Designing a minibinder against a Saezia sanguinis protein

The target is a phosphoribosyltransferase domain-containing protein from Saezia sanguinis.

Target sequence: MPATAQQICGQCLTHPFAFDATIAAVPYTDPWRQLVQRFKFHQGTEYARVIAQLMQMAITQHLNDNRPDLIVPIAAAPSRMRERGYNQAWEIARPLAKLLQLPCASNVLIRTHEHDSQTHRKRKERFKALRHAFTASPRWHDRLAEKHIALVDDVMTTGATLDAAARALKAAGAGKVSAWVFARTPEQRNQR

Starting binder sequence: MDKEYSKKIDKIFEEILKSLEKALALNNESGPFLIAIAKHVKKHNPPKKKVAKKLLKRIKKKLK

Here is the predicted structure of the unmutated complex.
Amino acid sequence: MPATAQQICGQCLTHPFAFDATIAAVPYTDPWRQLVQRFKFHQGTEYARVIAQLMQMAITQHLNDNRPDLIVPIAAAPSRMRERGYNQAWEIARPLAKLLQLPCASNVLIRTHEHDSQTHRKRKERFKALRHAFTASPRWHDRLAEKHIALVDDVMTTGATLDAAARALKAAGAGKVSAWVFARTPEQRNQR
Amino acid sequence: MDKEYSKKIDKIFEEILKSLEKALALNNESGPFLIAIAKHVKKHNPPKKKVAKKLLKRIKKKLK
Repeated sequence: MPATAQQICGQCLTHPFAFDATIAAVPYTDPWRQLVQRFKFHQGTEYARVIAQLMQMAITQHLNDNRPDLIVPIAAAPSRMRERGYNQAWEIARPLAKLLQLPCASNVLIRTHEHDSQTHRKRKERFKALRHAFTASPRWHDRLAEKHIALVDDVMTTGATLDAAARALKAAGAGKVSAWVFARTPEQRNQR
Repeated sequence: MDKEYSKKIDKIFEEILKSLEKALALNNESGPFLIAIAKHVKKHNPPKKKVAKKLLKRIKKKLK
């Protein structure tokens, strides 16, 4: 599994992730954390572009050997869409795809369930609760086969959401899935 | 370090600067982000030190 410049996802000591590689542009610490917060809660087109440009810089270092066929944002939960009216991951993925000259699509993943009562549970329970949270749209069935897909999200914590999305894409026949995130929390593993 | 790679990174820097200058016109609180970005690039792309120095100078001018 190729290592990223920022993090080696295969360093997780629980179950292997379904995604094959991870690129994170910055650590999830200030002032990057504050930038993410402003992007989420402001009219943040300029912030979304800055986030995409920082991701472009990190990704460009690895792109020659690892160019995806399609950029796909993590699908937002329905409650989040009702509350905010937009998908943060798509607002990053769209300009990022333009900057990298790669195709992107916002309708590849479908969020099949919303399990907000599960979000307060322990790490293991979050992975289990999200395991079936996504499916690939039937419209994309033939277009995903053996493709390299780059999943985009703003922040990676445990990787549970990205893992669930990657599992859905692989179930639909994707060959390789990379995780491209703006910010990643440092992971301190407690022994379990 | 490849000259072509350095040109790509220089161009990305200039575009980031344009985006950040627009953000500063909209929000004076963008200065710390500009400084953090310049430091991040300087730290992780050593052939880019001259560009990072220029960027930092421009940002300091804009903040005052």

Every structure and outcome here is a computed prediction, and nothing has been measured.

1. What does the replacement Ile37→Leu do in the binder's second helix? The variant scores about level with the starting design, which remains the baseline. Leucine rests against the target's Trp32 and Leu54 just as isoleucine does, suggesting that this hydrophobic patch accepts either shape.

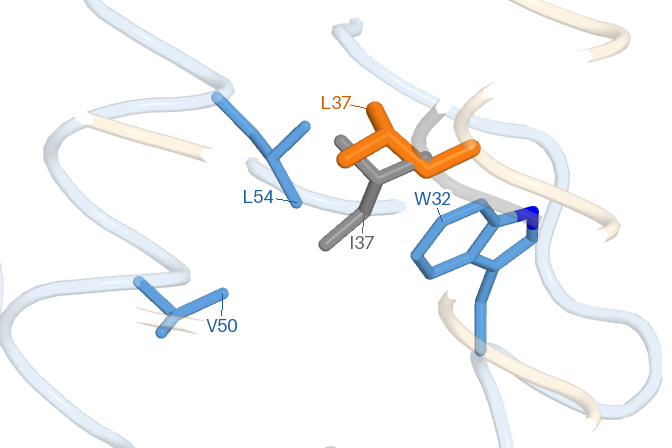
Ile37→Leu beside target Trp32, Val50 and Leu54, with the old side chain gray, the new one orange and target residues blue. Here and below, any dashes link polar atoms that lie close in one sampled model; only those that persist from model to model count as bonds in the text.

2. How does the binder fare with Glu15→His + Ala36→Asp + His40→Tyr, spread over both helices? It scores below the baseline. Originally, Ala36 touches target Pro31 and Trp32, while His40 hydrogen-bonds to the backbone of target Ala25. The variant cannot be placed reliably. A charge beside those nonpolar rings may be costly, but any of the replacements could be responsible.

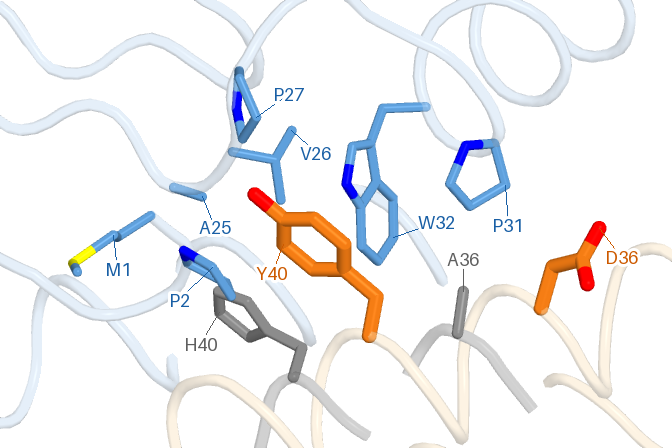
His40→Tyr and Ala36→Asp, with target residues including Ala25, Pro31 and Trp32.

3. What about Tyr5→Met, early in the first helix? This variant is predicted to bind more tightly and becomes the baseline. Tyrosine's hydrogen bond to target Gln61 gives way to methionine's contact with target Thr60, and binder Ile9 now reaches Gln61. The flexible chain may let this end of the helix settle more snugly.

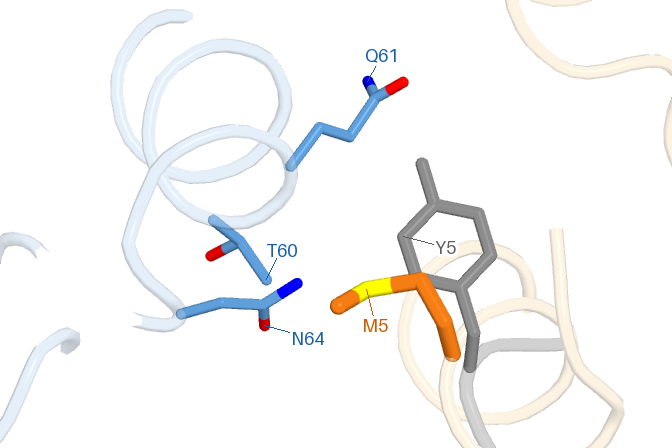
Tyr5→Met near target Thr60, Gln61 and Asn64.

4. Does Ile16→Thr, midway along the first helix, make a difference? Predicted binding weakens. Both side chains touch target Gln53 and Leu54, but threonine is smaller and more polar, so it probably covers the leucine less well.

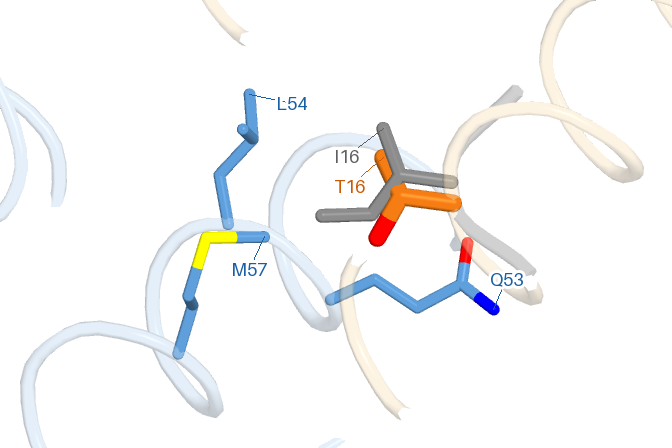
Ile16→Thr with target Gln53, Leu54 and Met57.

5. What follows from Ile9→Asn in the same helix? The design scores below the baseline. Isoleucine lies against target Met57 and Gln61, whereas asparagine finds no lasting partner. Binder Met5, Ile12 and Phe13 also lose contacts, suggesting that a hydrophobic residue here steadies the whole stretch.

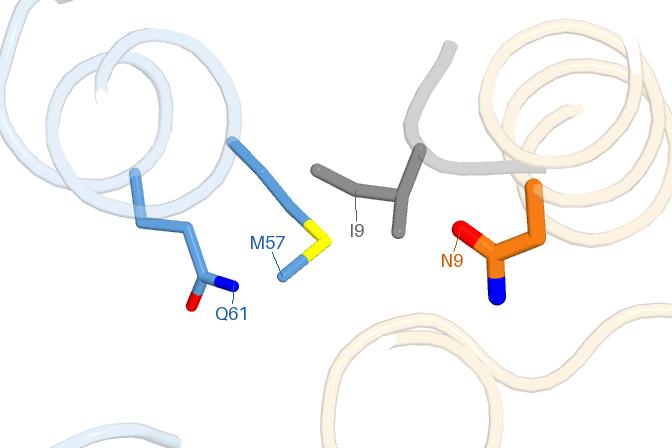
Ile9→Asn beside target Met57 and Gln61.

6. How does the first helix take Ser19→Ile + Ala23→Leu + Leu24→Arg? The variant scores far below the baseline. Ile19 spreads across target Glu46, Arg49, Val50 and Gln53, Leu23 meets target Glu46 and Tyr47, and Arg24 stays unengaged. However, serine's hydrogen bond to Gln53 disappears, as does binder Phe13's contact with target Met57. The lost bond or the added bulk may matter, though the causes cannot be separated.

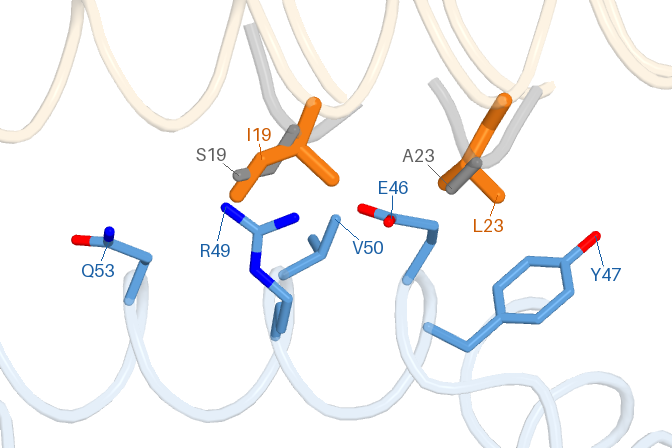
Ser19→Ile and Ala23→Leu with target Glu46, Tyr47, Arg49, Val50 and Gln53.

7. What happens with Glu15→Phe, also in the first helix? The binder is predicted to bind much more weakly. Glutamate only grazes target Gln53 in the baseline, and the variant has no dependable bound arrangement, so the contacts leave the drop unexplained.

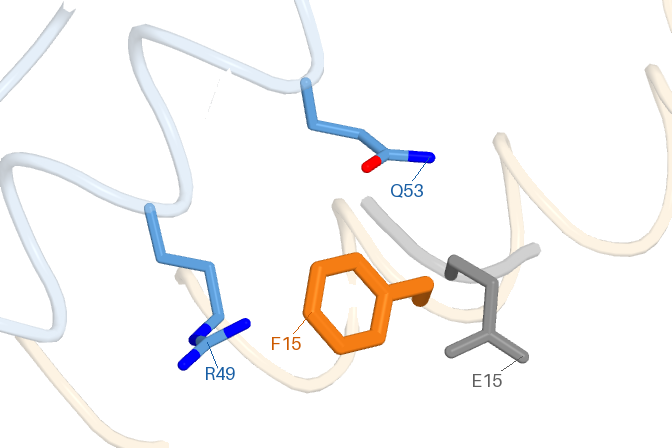
Glu15→Phe near target Arg49 and Gln53.

8. What does Ile16→Thr + Asn27→Tyr do, pairing an earlier replacement with one in the connecting loop? It scores below the baseline. Where asparagine brushes target Arg38, tyrosine lies against target His42, Glu46 and Tyr47 and hydrogen-bonds to Glu46. Binder Val41, meanwhile, loses target Met57. Thr16 is a plausible culprit given its result alone, and the new loop contacts do not rescue the design.

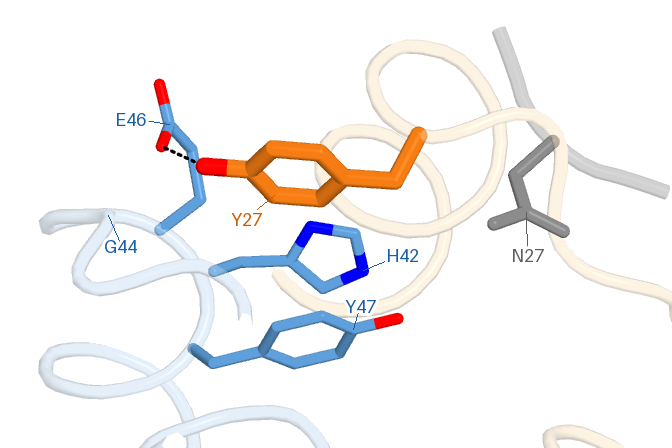
Asn27→Tyr with target His42, Gly44, Glu46 and Tyr47, the old binder overlaid on the new pose.

9. And Asn27→Tyr + Ser30→Asp + Val41→Met, in the loop and second helix? This combination scores above the baseline and takes its place. Unlike the unengaged serine, Asp30 forms a salt bridge with target Arg38 and a hydrogen bond with target Tyr47. Tyr27 only skims target Gly44 and Glu46, while position 41 trades target Met57 for light contact with Trp32 and Leu54. Charge pairing is an appealing explanation, but no variant isolates it.

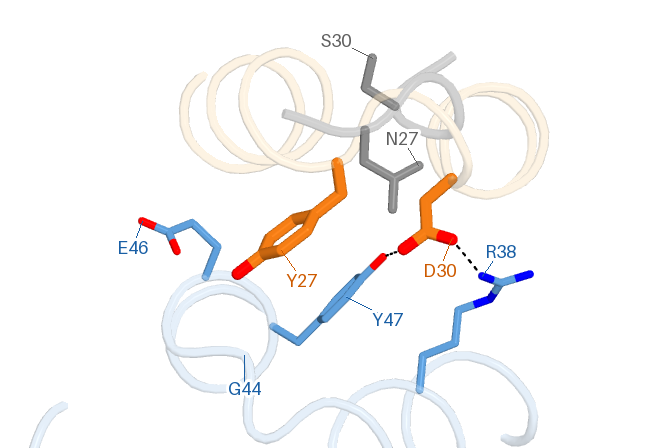
Ser30→Asp and Asn27→Tyr with target Arg38, Gly44, Glu46 and Tyr47, the old binder overlaid on the new pose.

10. How does Glu15→Trp compare? It scores far below the new baseline. Glutamate brushes target Gln53, and tryptophan adds just a glancing contact with target Gln56, which explains little. Taken with the phenylalanine result, this hints that the interface edge prefers a charged, water-friendly residue to a large ring.

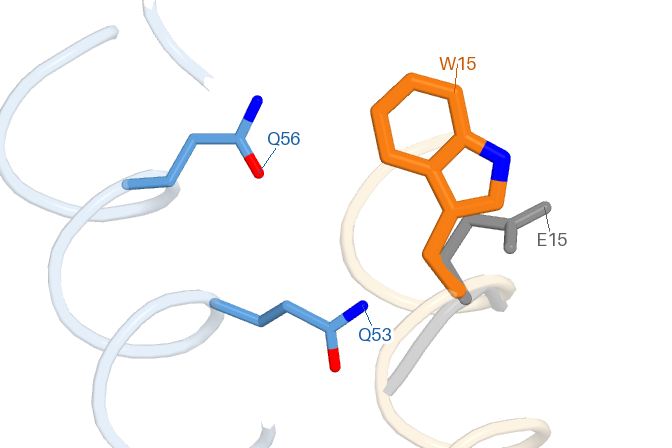
Glu15→Trp beside target Gln53 and Gln56.

11. What is the effect of Ile9→Ser? Predicted binding is much weaker. Isoleucine's packing against target Met57 and Gln61 shrinks to a faint touch on Met57. As with asparagine, a polar side chain seems a poor substitute beside the methionine.

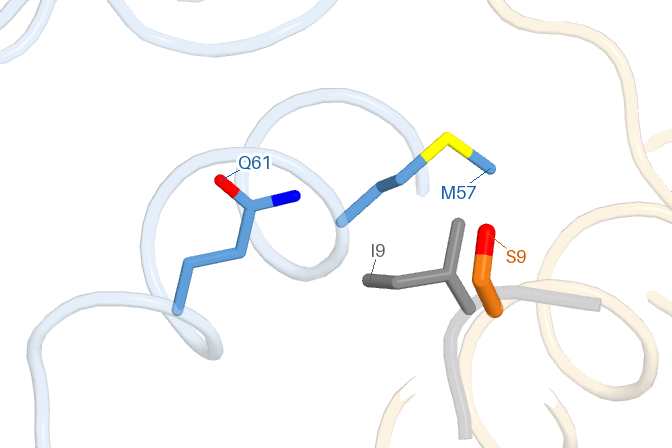
Ile9→Ser with target Met57 and Gln61.

12. Does the one-carbon trim of Ile16→Val register? Yes, the variant scores below the baseline. Valine keeps target Gln53 and Leu54 but no longer reaches Met57, although binder Phe13 regains it. Since threonine also falls short, size probably matters here, beyond polarity alone.

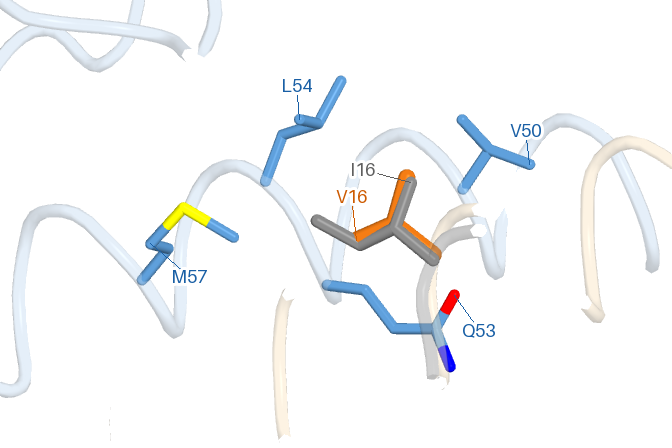
Ile16→Val among target Val50, Gln53, Leu54 and Met57.

13. What comes of His44→Ala at the end of the second helix? Predicted binding is essentially unchanged, and the baseline keeps histidine. His44 touches target Met1 and Pro2 and shares a backbone hydrogen bond with Met1, while alanine holds no steady contact. This grip on the target's terminus appears to contribute little.

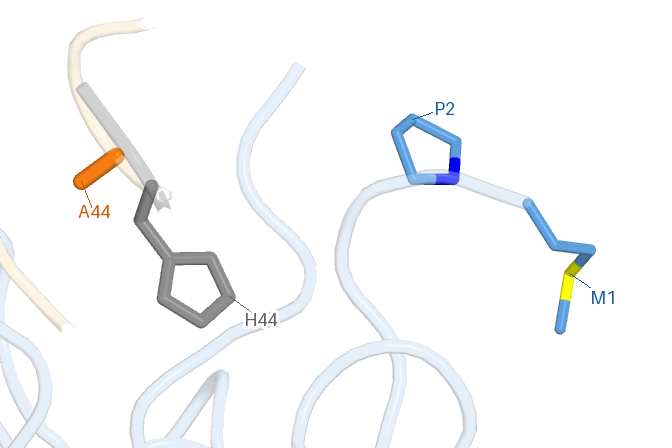
His44→Ala near target Met1 and Pro2.

14. Where does Lys8→Phe + Glu15→Ile + Leu26→Ile, all in the first helix, leave the design? It scores far below the baseline. Beforehand, Lys8 contacts target Thr60 and Leu26 contacts target Glu46; afterwards, the binder's placement is uncertain. Losing Glu15 fits the earlier pattern, but the other replacements may share the blame.

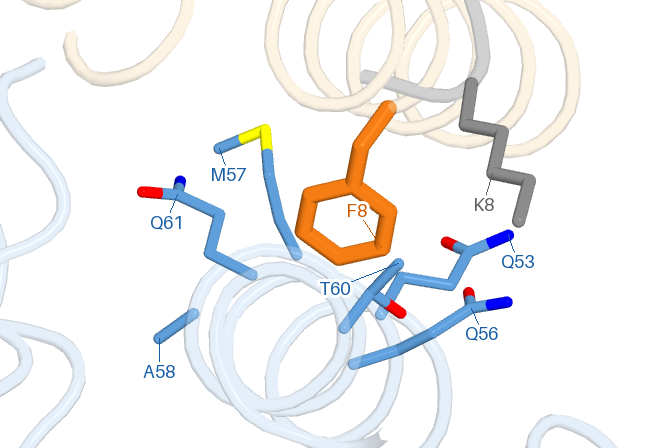
Lys8→Phe with target residues including Gln56, Met57 and Thr60, the variant overlaid on the earlier design's pose.

15. What does Met5→Ser + Ile16→Gln + Asp30→Tyr bring? The variant is predicted to bind much more weakly, and it sits differently on the target. Ser5 lacks methionine's contacts with target Thr60 and Gln61, and Gln16 leaves target Leu54 and hydrogen-bonds to target Gln56. Tyr30 hydrogen-bonds to target Arg38 but cannot form the salt bridge. Lost hydrophobic packing and lost charge pairing may both contribute.

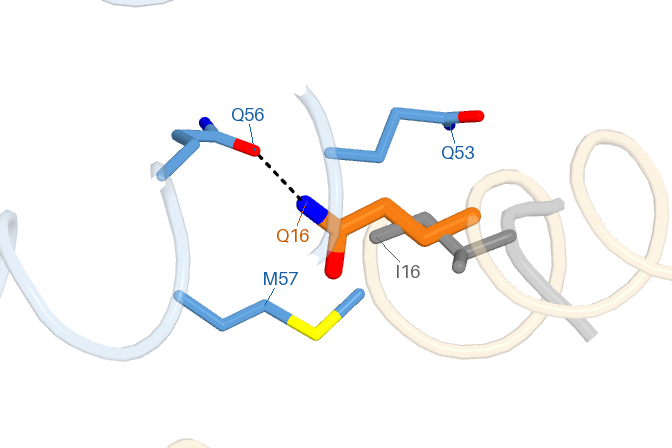
Ile16→Gln with target Gln53, Gln56 and Met57, the old binder overlaid on the new pose.

16. Does Gly31→Thr matter at the start of the second helix? It does, scoring below the baseline. Neither residue keeps in touch with the target, so contacts offer no explanation. Perhaps a branched side chain strains the binder's backbone as it leaves the loop.

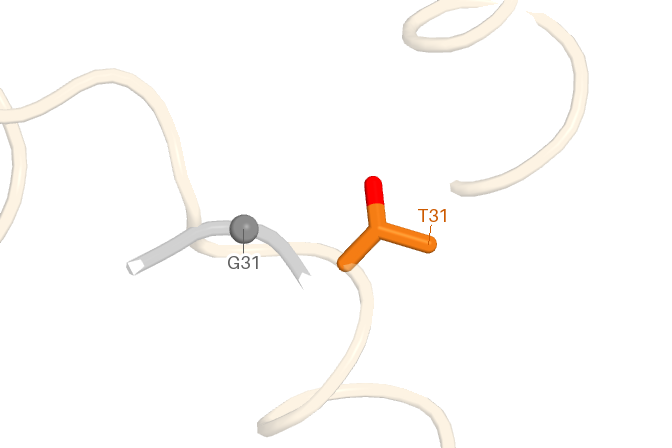
Gly31→Thr, the old binder overlaid on the new pose, with no target residue near enough to draw.

17. What about Ser19→Thr + His40→Ala, one in each helix? The pair is predicted to bind more tightly and is carried forward. Threonine preserves the hydrogen bond to target Gln53 and adds contact with target Arg49 and Val50. Alanine still touches target Pro31 and Trp32, while binder Ile37 gains target Leu35 and binder Met41 settles against Trp32. An extra methyl at 19, less bulk at 40, or both may improve the fit.

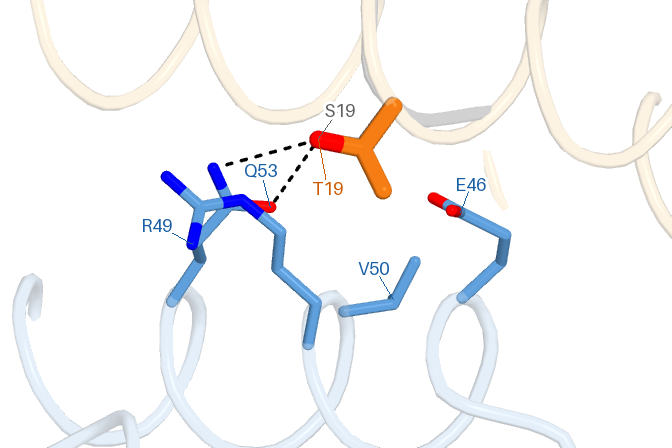
Ser19→Thr beside target Glu46, Arg49, Val50 and Gln53.

18. How does Ala23→Met + Phe33→Ile + Asn45→Ser turn out? It scores about the same as the baseline and is not kept. In the first helix, Met23 extends alanine's light touch on target Glu46 into packing against Glu46, Tyr47 and Val50. In the second, position 33 loses target Leu35, and in the following loop, position 45 loses target Met57. Gains and losses may cancel.

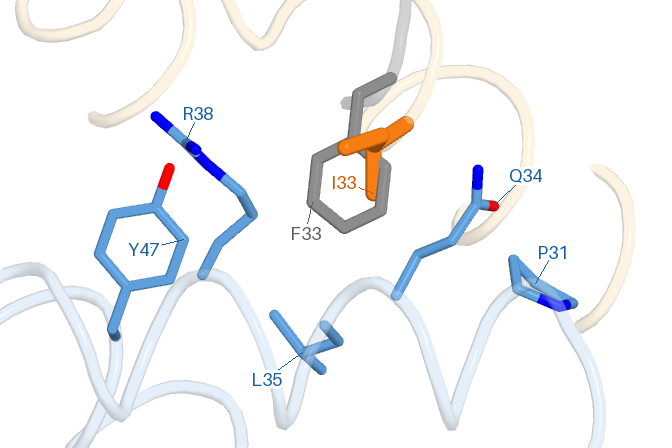
Phe33→Ile with target Pro31, Gln34, Leu35, Arg38 and Tyr47.

The best design is variant 17, carrying Tyr5→Met + Ser19→Thr + Asn27→Tyr + Ser30→Asp + His40→Ala + Val41→Met. It scores far above the starting design, and its interface is predicted with confidence.

Final binder sequence: MDKEMSKKIDKIFEEILKTLEKALALYNEDGPFLIAIAKAMKKHNPPKKKVAKKLLKRIKKKLK

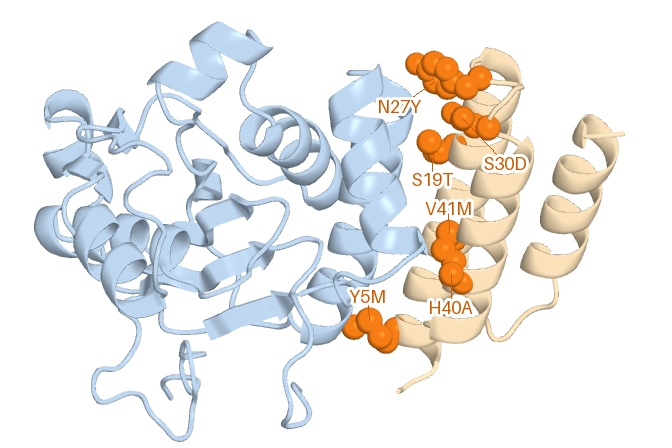
The final complex, with the target pale blue, the binder pale orange and side chains that differ from the start as orange spheres.

The predictions favor a binder whose first helix lays a hydrophobic face along target Val50, Leu54, Met57 and Thr60. The clearest evidence is for binder Ile9 and Ile16, which outscore every substitute tried, and for methionine over tyrosine at position 5. Binder Ile12, Phe13 and Leu20 complete that face. On the second helix, binder Phe33, Ile37, Ala40 and Met41 cover the patch around target Pro31, Trp32 and Leu35, with leucine also tolerated at 37.

Among polar contacts, the favored design has an acidic side chain at binder position 30, paired with target Arg38, and a small hydroxyl-bearing one at 19, bonded to target Gln53. Asp30 and Thr19 each arrive with other replacements, so their individual value is inferred.

The predictions argue against polar or shorter side chains at binder positions 9 and 16, large aromatic rings in place of Glu15, and threonine in place of Gly31. Glu15 and Gly31 show that a binder residue can matter to predicted binding even when it has little or no contact with the target.